# Editing an antibody against a YlxR domain protein

The target is a YlxR domain-containing protein from a Chloroflexota bacterium, and the sequence used may be a single domain of it. Its binding site, mostly loops and helices, mixes positively charged side chains with hydrophobic ones.

Target sequence: MTKSRHIPLRSCIACGLKIPKRQLIRIVNTEQSSVTVDIVGREPGRGAYVCRSPNCWGQVFEKGILDRTFKQRISTKDLEPIRTYYQENVARQDS

Starting antibody Fv: VH: EVKLEESGAELVRPGASVTLSCAASGYTFTDYYMHWVKQPPVGGLEWIGTLDPEFGPTAYNQNFKGRATLTADKSSSTAYMELRSLTSEDSAVYYCTRRPVPDDDDPEDNYLDYWGQGTSVTVSS VL: DIQMTQSPSSLSASLGGKVTITCQSSQDIRKYVGWYQHKPGKGPRLLIHYSSKLGPDIPSRFSGSGSGRDYSFSISNLEPEDTATYYCLQLLGNSLTFGAGTKLELK

All structures and binding outcomes here are computed predictions rather than experimental measurements. Numbering runs sequentially along each chain. Antibody residues are marked heavy or light, and all others belong to the target. Each variant is compared with the parent, the best design so far.

## 1. Heavy P57→L

What happens when leucine replaces this CDR-H2 proline?

Result: The modelled interface improves, and the variant becomes the parent. Proline only grazes target N89 and Q93, whereas leucine packs against I25, a plausible hydrophobic gain. Hydrogen bonds also form from the heavy F55 backbone to R52 and from heavy T58 to N89, and heavy D105 gains a salt bridge with K21.

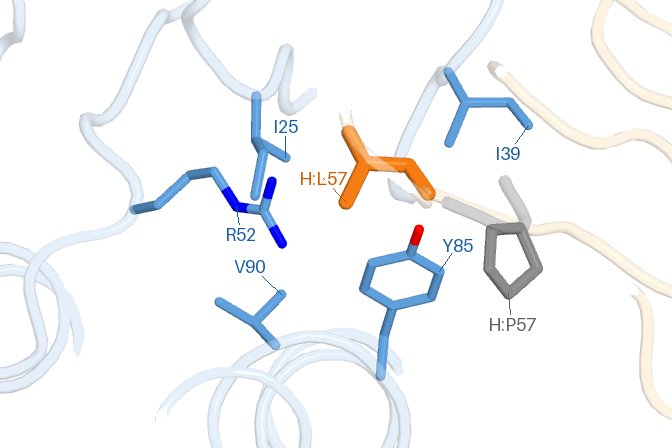
Heavy P57→L near target I25, I39 and R52, with the old binder laid onto the new pose, the old side chain gray, the new one orange and target residues blue. Each close-up shows one of several predicted models, with close polar atoms joined by dashes; some don't hold up in repeat predictions, and the text doesn't count them.

## 2. Light N94→S

How does a smaller polar residue fare in CDR-L3?

Result: Computed binding goes up, and the edit is kept. Asparagine hydrogen-bonds to the backbone of target V37, I39 and V40 and rests against D38. Serine instead bonds to E43 through its own backbone. The contacts alone do not explain why this trade helps.

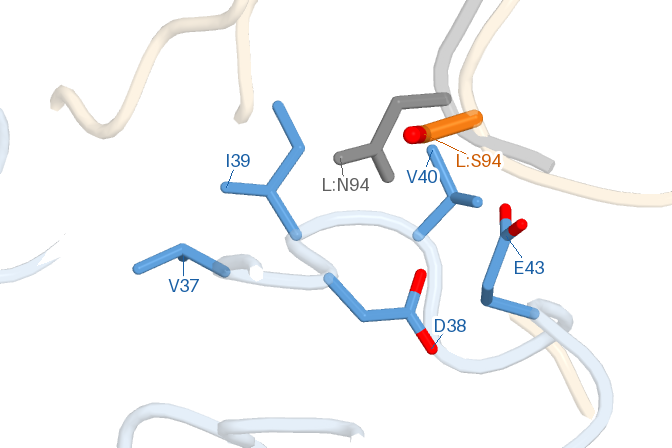
Light N94→S with target V37, D38, I39, V40 and E43.

## 3. Heavy L57→I / D109→N / D113→E

What do three conservative edits do together?

Result: They are strongly disfavored by the calculation, and the parent stays. In the parent, heavy L57 packs against I25 and R52, heavy D109 contacts K3 and R42, and heavy D113 has no stable target partner. The variant cannot be placed reliably on the target, so its contacts are unknown, and no single edit can be blamed.

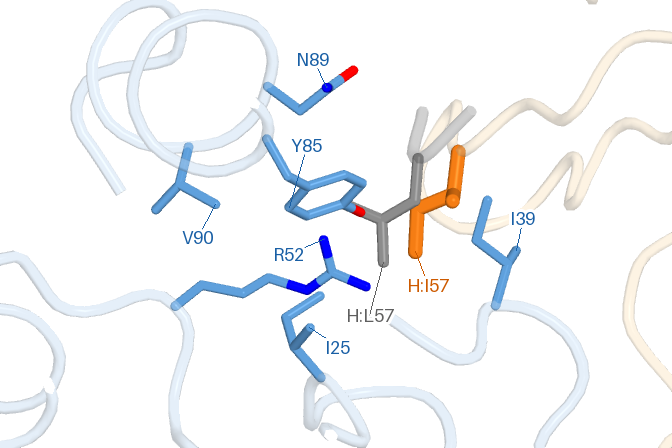
Heavy L57→I with target I25, I39, R52 and Y85.

## 4. Heavy N110→Y

What does an aromatic ring do at this CDR-H3 position?

Result: The edit is predicted to be deleterious and is dropped. Both residues lie against target R42, but with tyrosine the heavy D109 backbone loses its hydrogen bond to that arginine. The ring may disturb the loop's fit, even though a close approach of like charges, heavy R99 and target R42, also disappears.

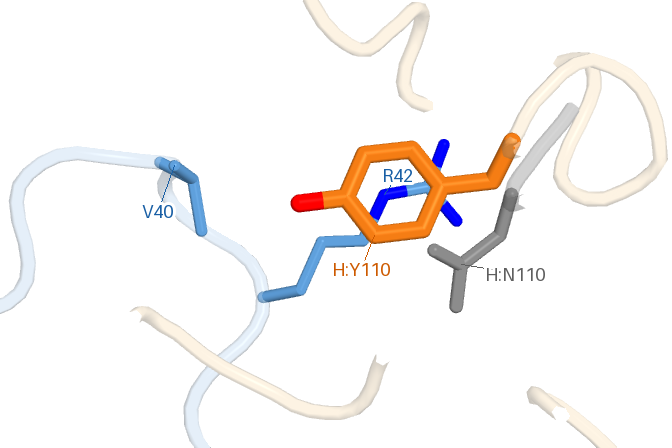
Heavy N110→Y beside target V40 and R42.

## 5. Heavy P100→S

Does exchanging this CDR-H3 proline for serine matter?

Result: The edit is predicted to be neutral and is not kept. Proline has no lasting target contact, while serine hydrogen-bonds to R42 through both backbone and side chain. The heavy V101 backbone also bonds to R42, and heavy D106 and heavy D109 gain salt bridges with K3 and R5, respectively. Greater loop flexibility may offset these additions.

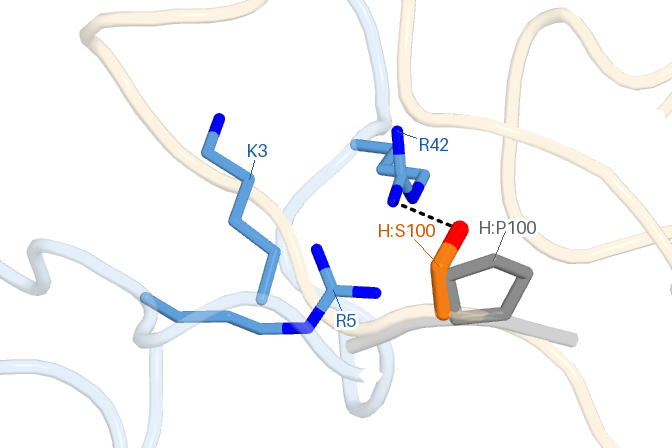
Heavy P100→S with target K3, R5 and R42.

## 6. Heavy R99→L / light R30→K

What follows from replacing an arginine in each chain?

Result: Computed binding goes down, so both arginines stay. Heavy L99 removes the like-charge pairing with target R42 but hardly reaches that residue. Light K30 still packs against P44, yet lacks arginine's salt bridge to E31. That loss is a plausible cost, though the edits are not tested separately.

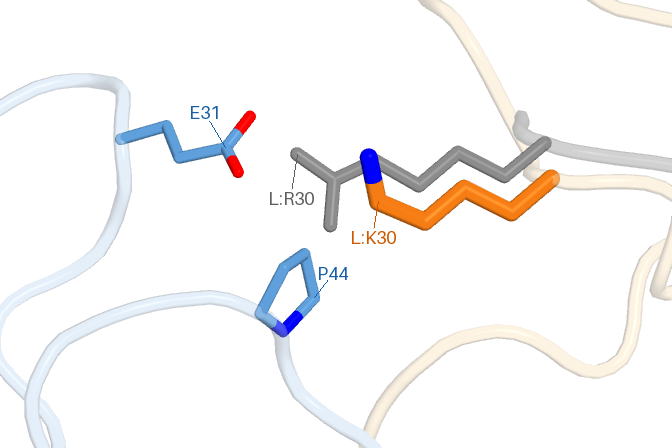
Light R30→K with target E31 and P44.

## 7. Heavy L57→T

How does threonine compare with leucine here?

Result: It comes out behind in the prediction, and leucine remains. Packing against target I25 and R52 gives way to glancing contacts with I39, R52 and Y85. The shorter side chain seems to offer too little in exchange, despite a new backbone hydrogen bond from heavy P100 to R42.

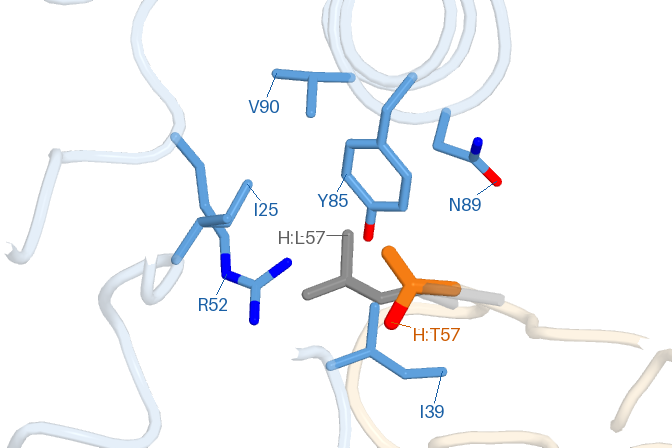
Heavy L57→T among target I25, I39, R52 and Y85.

## 8. Heavy A59→L

What does a larger hydrophobic side chain do in this part of CDR-H2?

Result: Computed binding is about level, and alanine stays. Leucine keeps the contact with target I39 and adds Y85, while the heavy P100 backbone bonds to R42. There appears to be room for the bulk, but no clear reward.

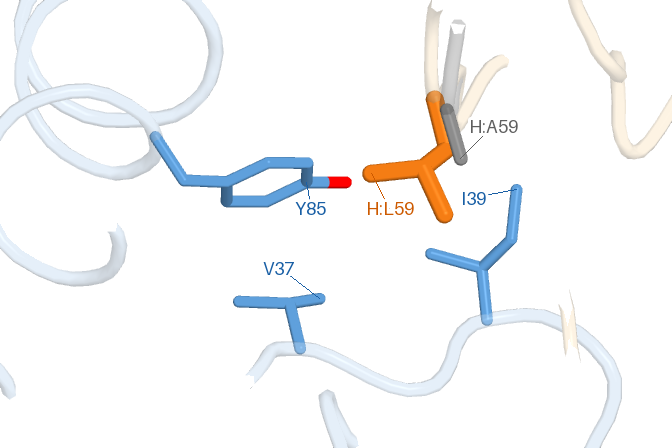
Heavy A59→L with target V37, I39 and Y85.

## 9. Heavy T30→E

What comes of placing a CDR-H1 glutamate near target R22?

Result: The modelled interface deteriorates, and the edit is discarded. Either residue hydrogen-bonds to R22 through its backbone, and glutamate gains no salt bridge. The unchanged contacts leave the decline unexplained.

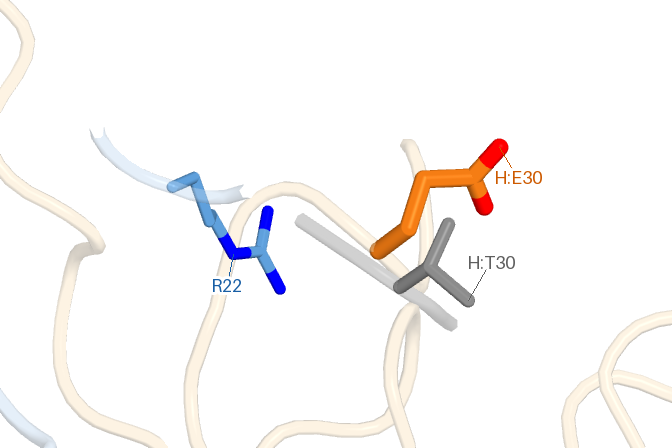
Heavy T30→E beside target R22.

## 10. Heavy F55→Y / P102→D

How do a hydroxyl in CDR-H2 and a carboxylate in CDR-H3 fare together?

Result: The pair is predicted to be beneficial and is carried forward. Heavy Y55 repeats phenylalanine's packing against R22, Q23 and R52, along with its backbone bond to R52. Heavy D102 retains proline's contact with R42 and adds salt bridges to K21 and R42. Charge pairing is a reasonable explanation, although neither edit is isolated.

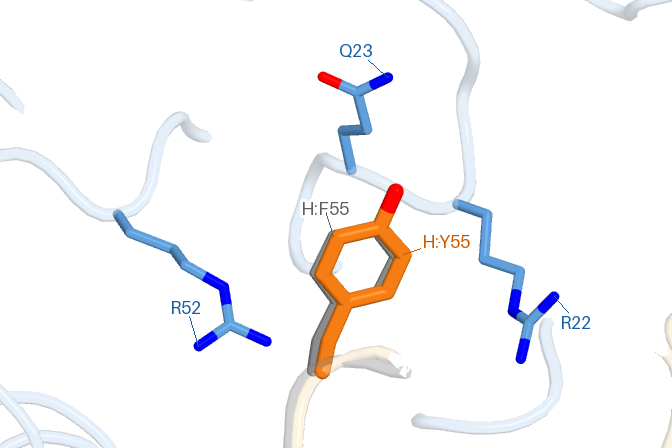
Heavy F55→Y with target R22, Q23 and R52.

## 11. Heavy N110→Y

How does this tyrosine behave in the updated parent?

Result: It is again disfavored by the calculation, and asparagine stays. Packing against R42 persists, and heavy D103 gains contact with I7. As before, R42 loses both its proximity to heavy R99 and its bond to the heavy D109 backbone, suggesting that the ring unsettles this arrangement.

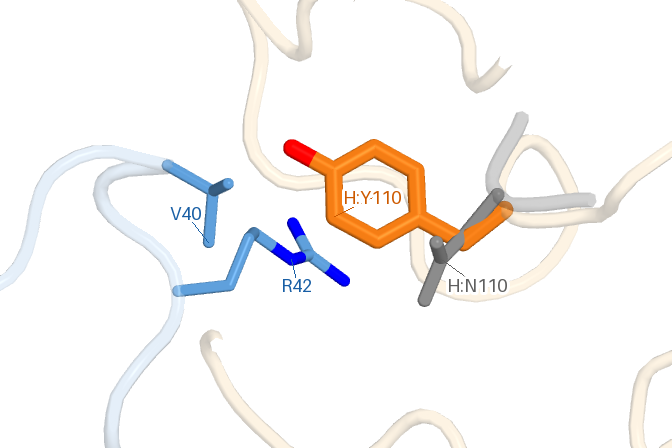
Heavy N110→Y with target V40 and R42.

## 12. Heavy D52→L / Y55→F / L57→D

What if aspartate and leucine trade places in CDR-H2 while phenylalanine returns?

Result: The variant comes out ahead in the prediction and becomes the parent. Heavy L52 gives up aspartate's salt bridge with R22 and only brushes target R52, but heavy D31 and heavy E54 now pair with R22. Heavy F55 keeps the packing against Q23 and R52, without the R22 contact or backbone bond.

Heavy D57 exchanges leucine's packing for a salt bridge to R52, a hydrogen bond to Y85 and packing against I39, Y85 and N89. Heavy Y33 takes over from heavy T50 against I39, and heavy T58 loses its earlier hydrogen bonds to Y85 and N89. The new charge pairs may outweigh these losses, but credit belongs to the edits as a group.

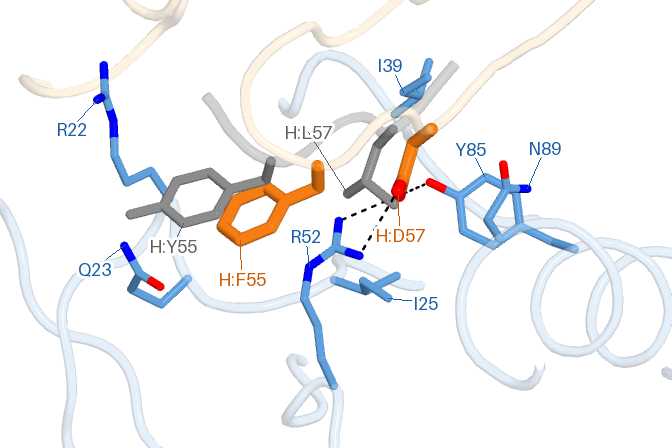
Heavy L57→D / Y55→F with target R22, Q23, I39, R52, Y85 and N89.

## 13. Heavy D109→E

Does the length of this acidic side chain matter?

Result: The edit is neutral in the prediction, and the parent is retained. The backbone hydrogen bond to target R42 survives while the salt bridge to K3 is lost, suggesting that this bridge contributes little.

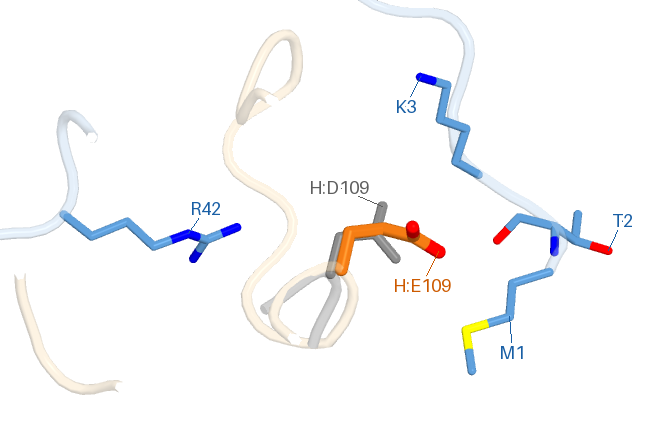
Heavy D109→E with target M1, T2, K3 and R42.

## 14. Heavy T58→Y / P107→I

What is the effect of larger residues in both CDR-H2 and CDR-H3?

Result: Computed binding falls, and neither edit is kept. Heavy Y58 preserves the backbone bond to N89 and adds packing against E88 and N89. Heavy I107, like proline, only skims R42. Heavy D102 loses its salt bridge with R42, which may cost more than the packing returns.

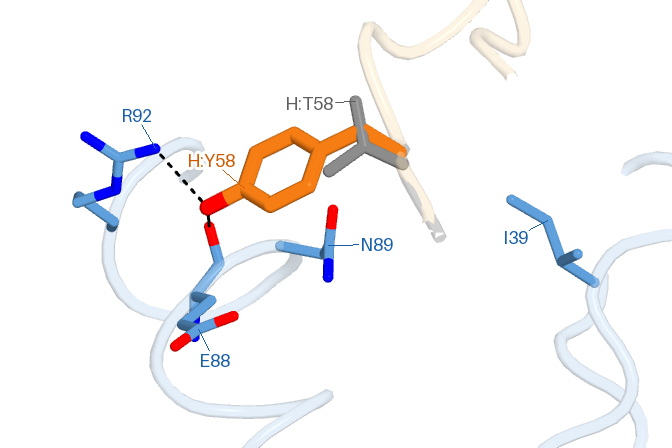
Heavy T58→Y with target I39, E88, N89 and R92.

## 15. Heavy F55→I

What happens when a branched aliphatic side chain replaces the ring?

Result: The modelled interface deteriorates sharply, so phenylalanine stays. Isoleucine still meets target R52 and gains a backbone bond to Q93, but loses Q23. Heavy D57 and heavy T58 lose contacts with N89, and heavy R99 leaves V40, while heavy E54 gains packing against R22. A flat ring probably helps seat the whole loop in a way that hydrophobicity alone cannot.

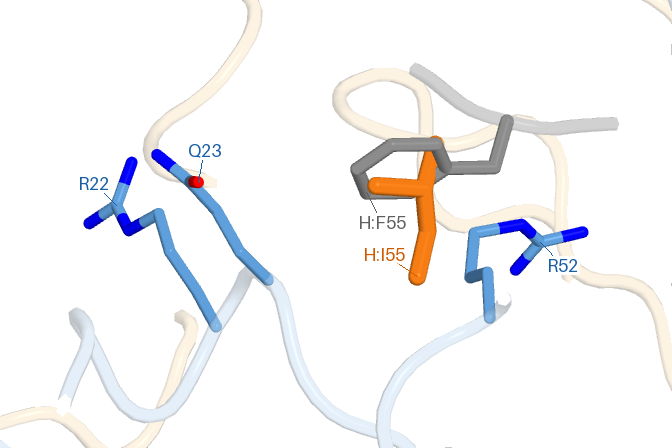
Heavy F55→I with target R22, Q23 and R52.

## 16. Heavy T58→F / P107→M

How do phenylalanine and methionine fare at these two positions?

Result: The pair is predicted to be deleterious and is set aside. Heavy F58 adds packing against E88 and N89 and keeps the backbone bond, while heavy M107 remains marginal to R42. That arginine loses its salt bridge with heavy D102 and its bond to the heavy D106 backbone. As in variant 14, disruption around R42 is a possible cause, and either edit could be responsible.

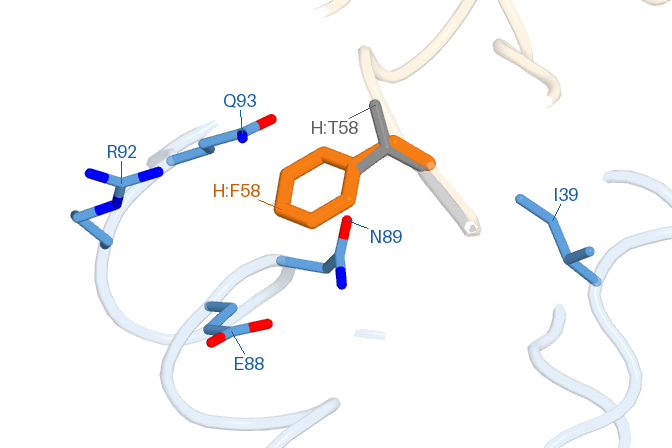
Heavy T58→F with target E88, N89, R92 and Q93.

## 17. Heavy D103→Q

What does removing this CDR-H3 charge do?

Result: Computed binding is essentially unchanged, and aspartate is retained. Its packing and salt bridge with target R22 become a glutamine hydrogen bond, and heavy D102 loses its backbone bond to K21. The charge may be dispensable because R22 has other acidic partners.

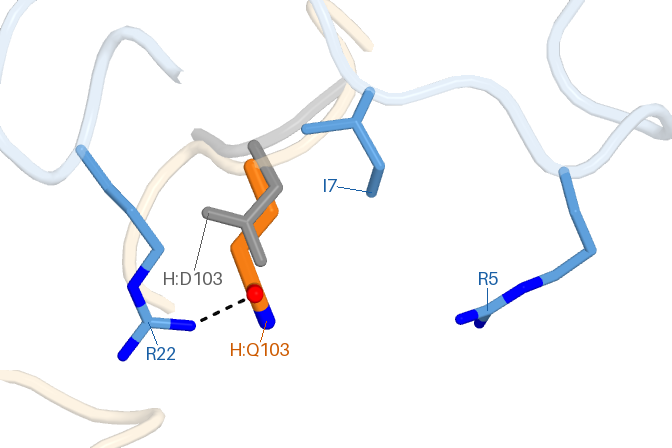
Heavy D103→Q with target R5, I7 and R22.

## The final design and what the target wants

Variant 12 is the overall best, with a confidently modelled interface and predicted binding far better than at the start. Its net edits are heavy D52→L / P57→D / P102→D and light N94→S.

Final sequence: VH: EVKLEESGAELVRPGASVTLSCAASGYTFTDYYMHWVKQPPVGGLEWIGTLLPEFGDTAYNQNFKGRATLTADKSSSTAYMELRSLTSEDSAVYYCTRRPVDDDDDPEDNYLDYWGQGTSVTVSS VL: DIQMTQSPSSLSASLGGKVTITCQSSQDIRKYVGWYQHKPGKGPRLLIHYSSKLGPDIPSRFSGSGSGRDYSFSISNLEPEDTATYYCLQLLGSSLTFGAGTKLELK

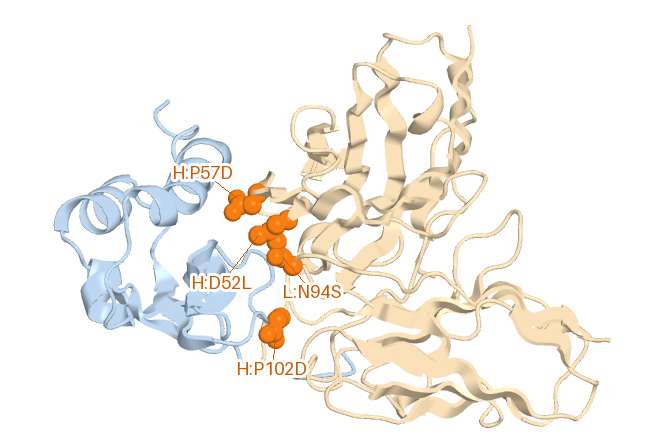
The whole final complex, with the target pale blue, the binder pale orange and side chains that differ from the start as orange spheres.

The predictions favor acidic side chains that reach the target's basic ones: heavy D102 at K21 and R42, heavy D105 at R10 and K21, heavy D31 and heavy E54 at R22, and heavy D57, in the company of heavy L52, at R52. They also favor an aromatic ring at heavy 55 against Q23 and R52, and serine over asparagine at light 94. Heavy Y33, heavy A59 and light L92 cover the hydrophobic I39, V40 and P44, while light R30 pairs with E31.

The calculations argue against isoleucine at heavy 55, threonine at heavy 57, glutamate at heavy 30 and tyrosine at heavy 110. They also disfavor enlarging heavy 58 and 107 together, or combining heavy R99→L with light R30→K. Extra contacts alone do not ensure better predicted binding, particularly when existing bonds to target R42 are lost.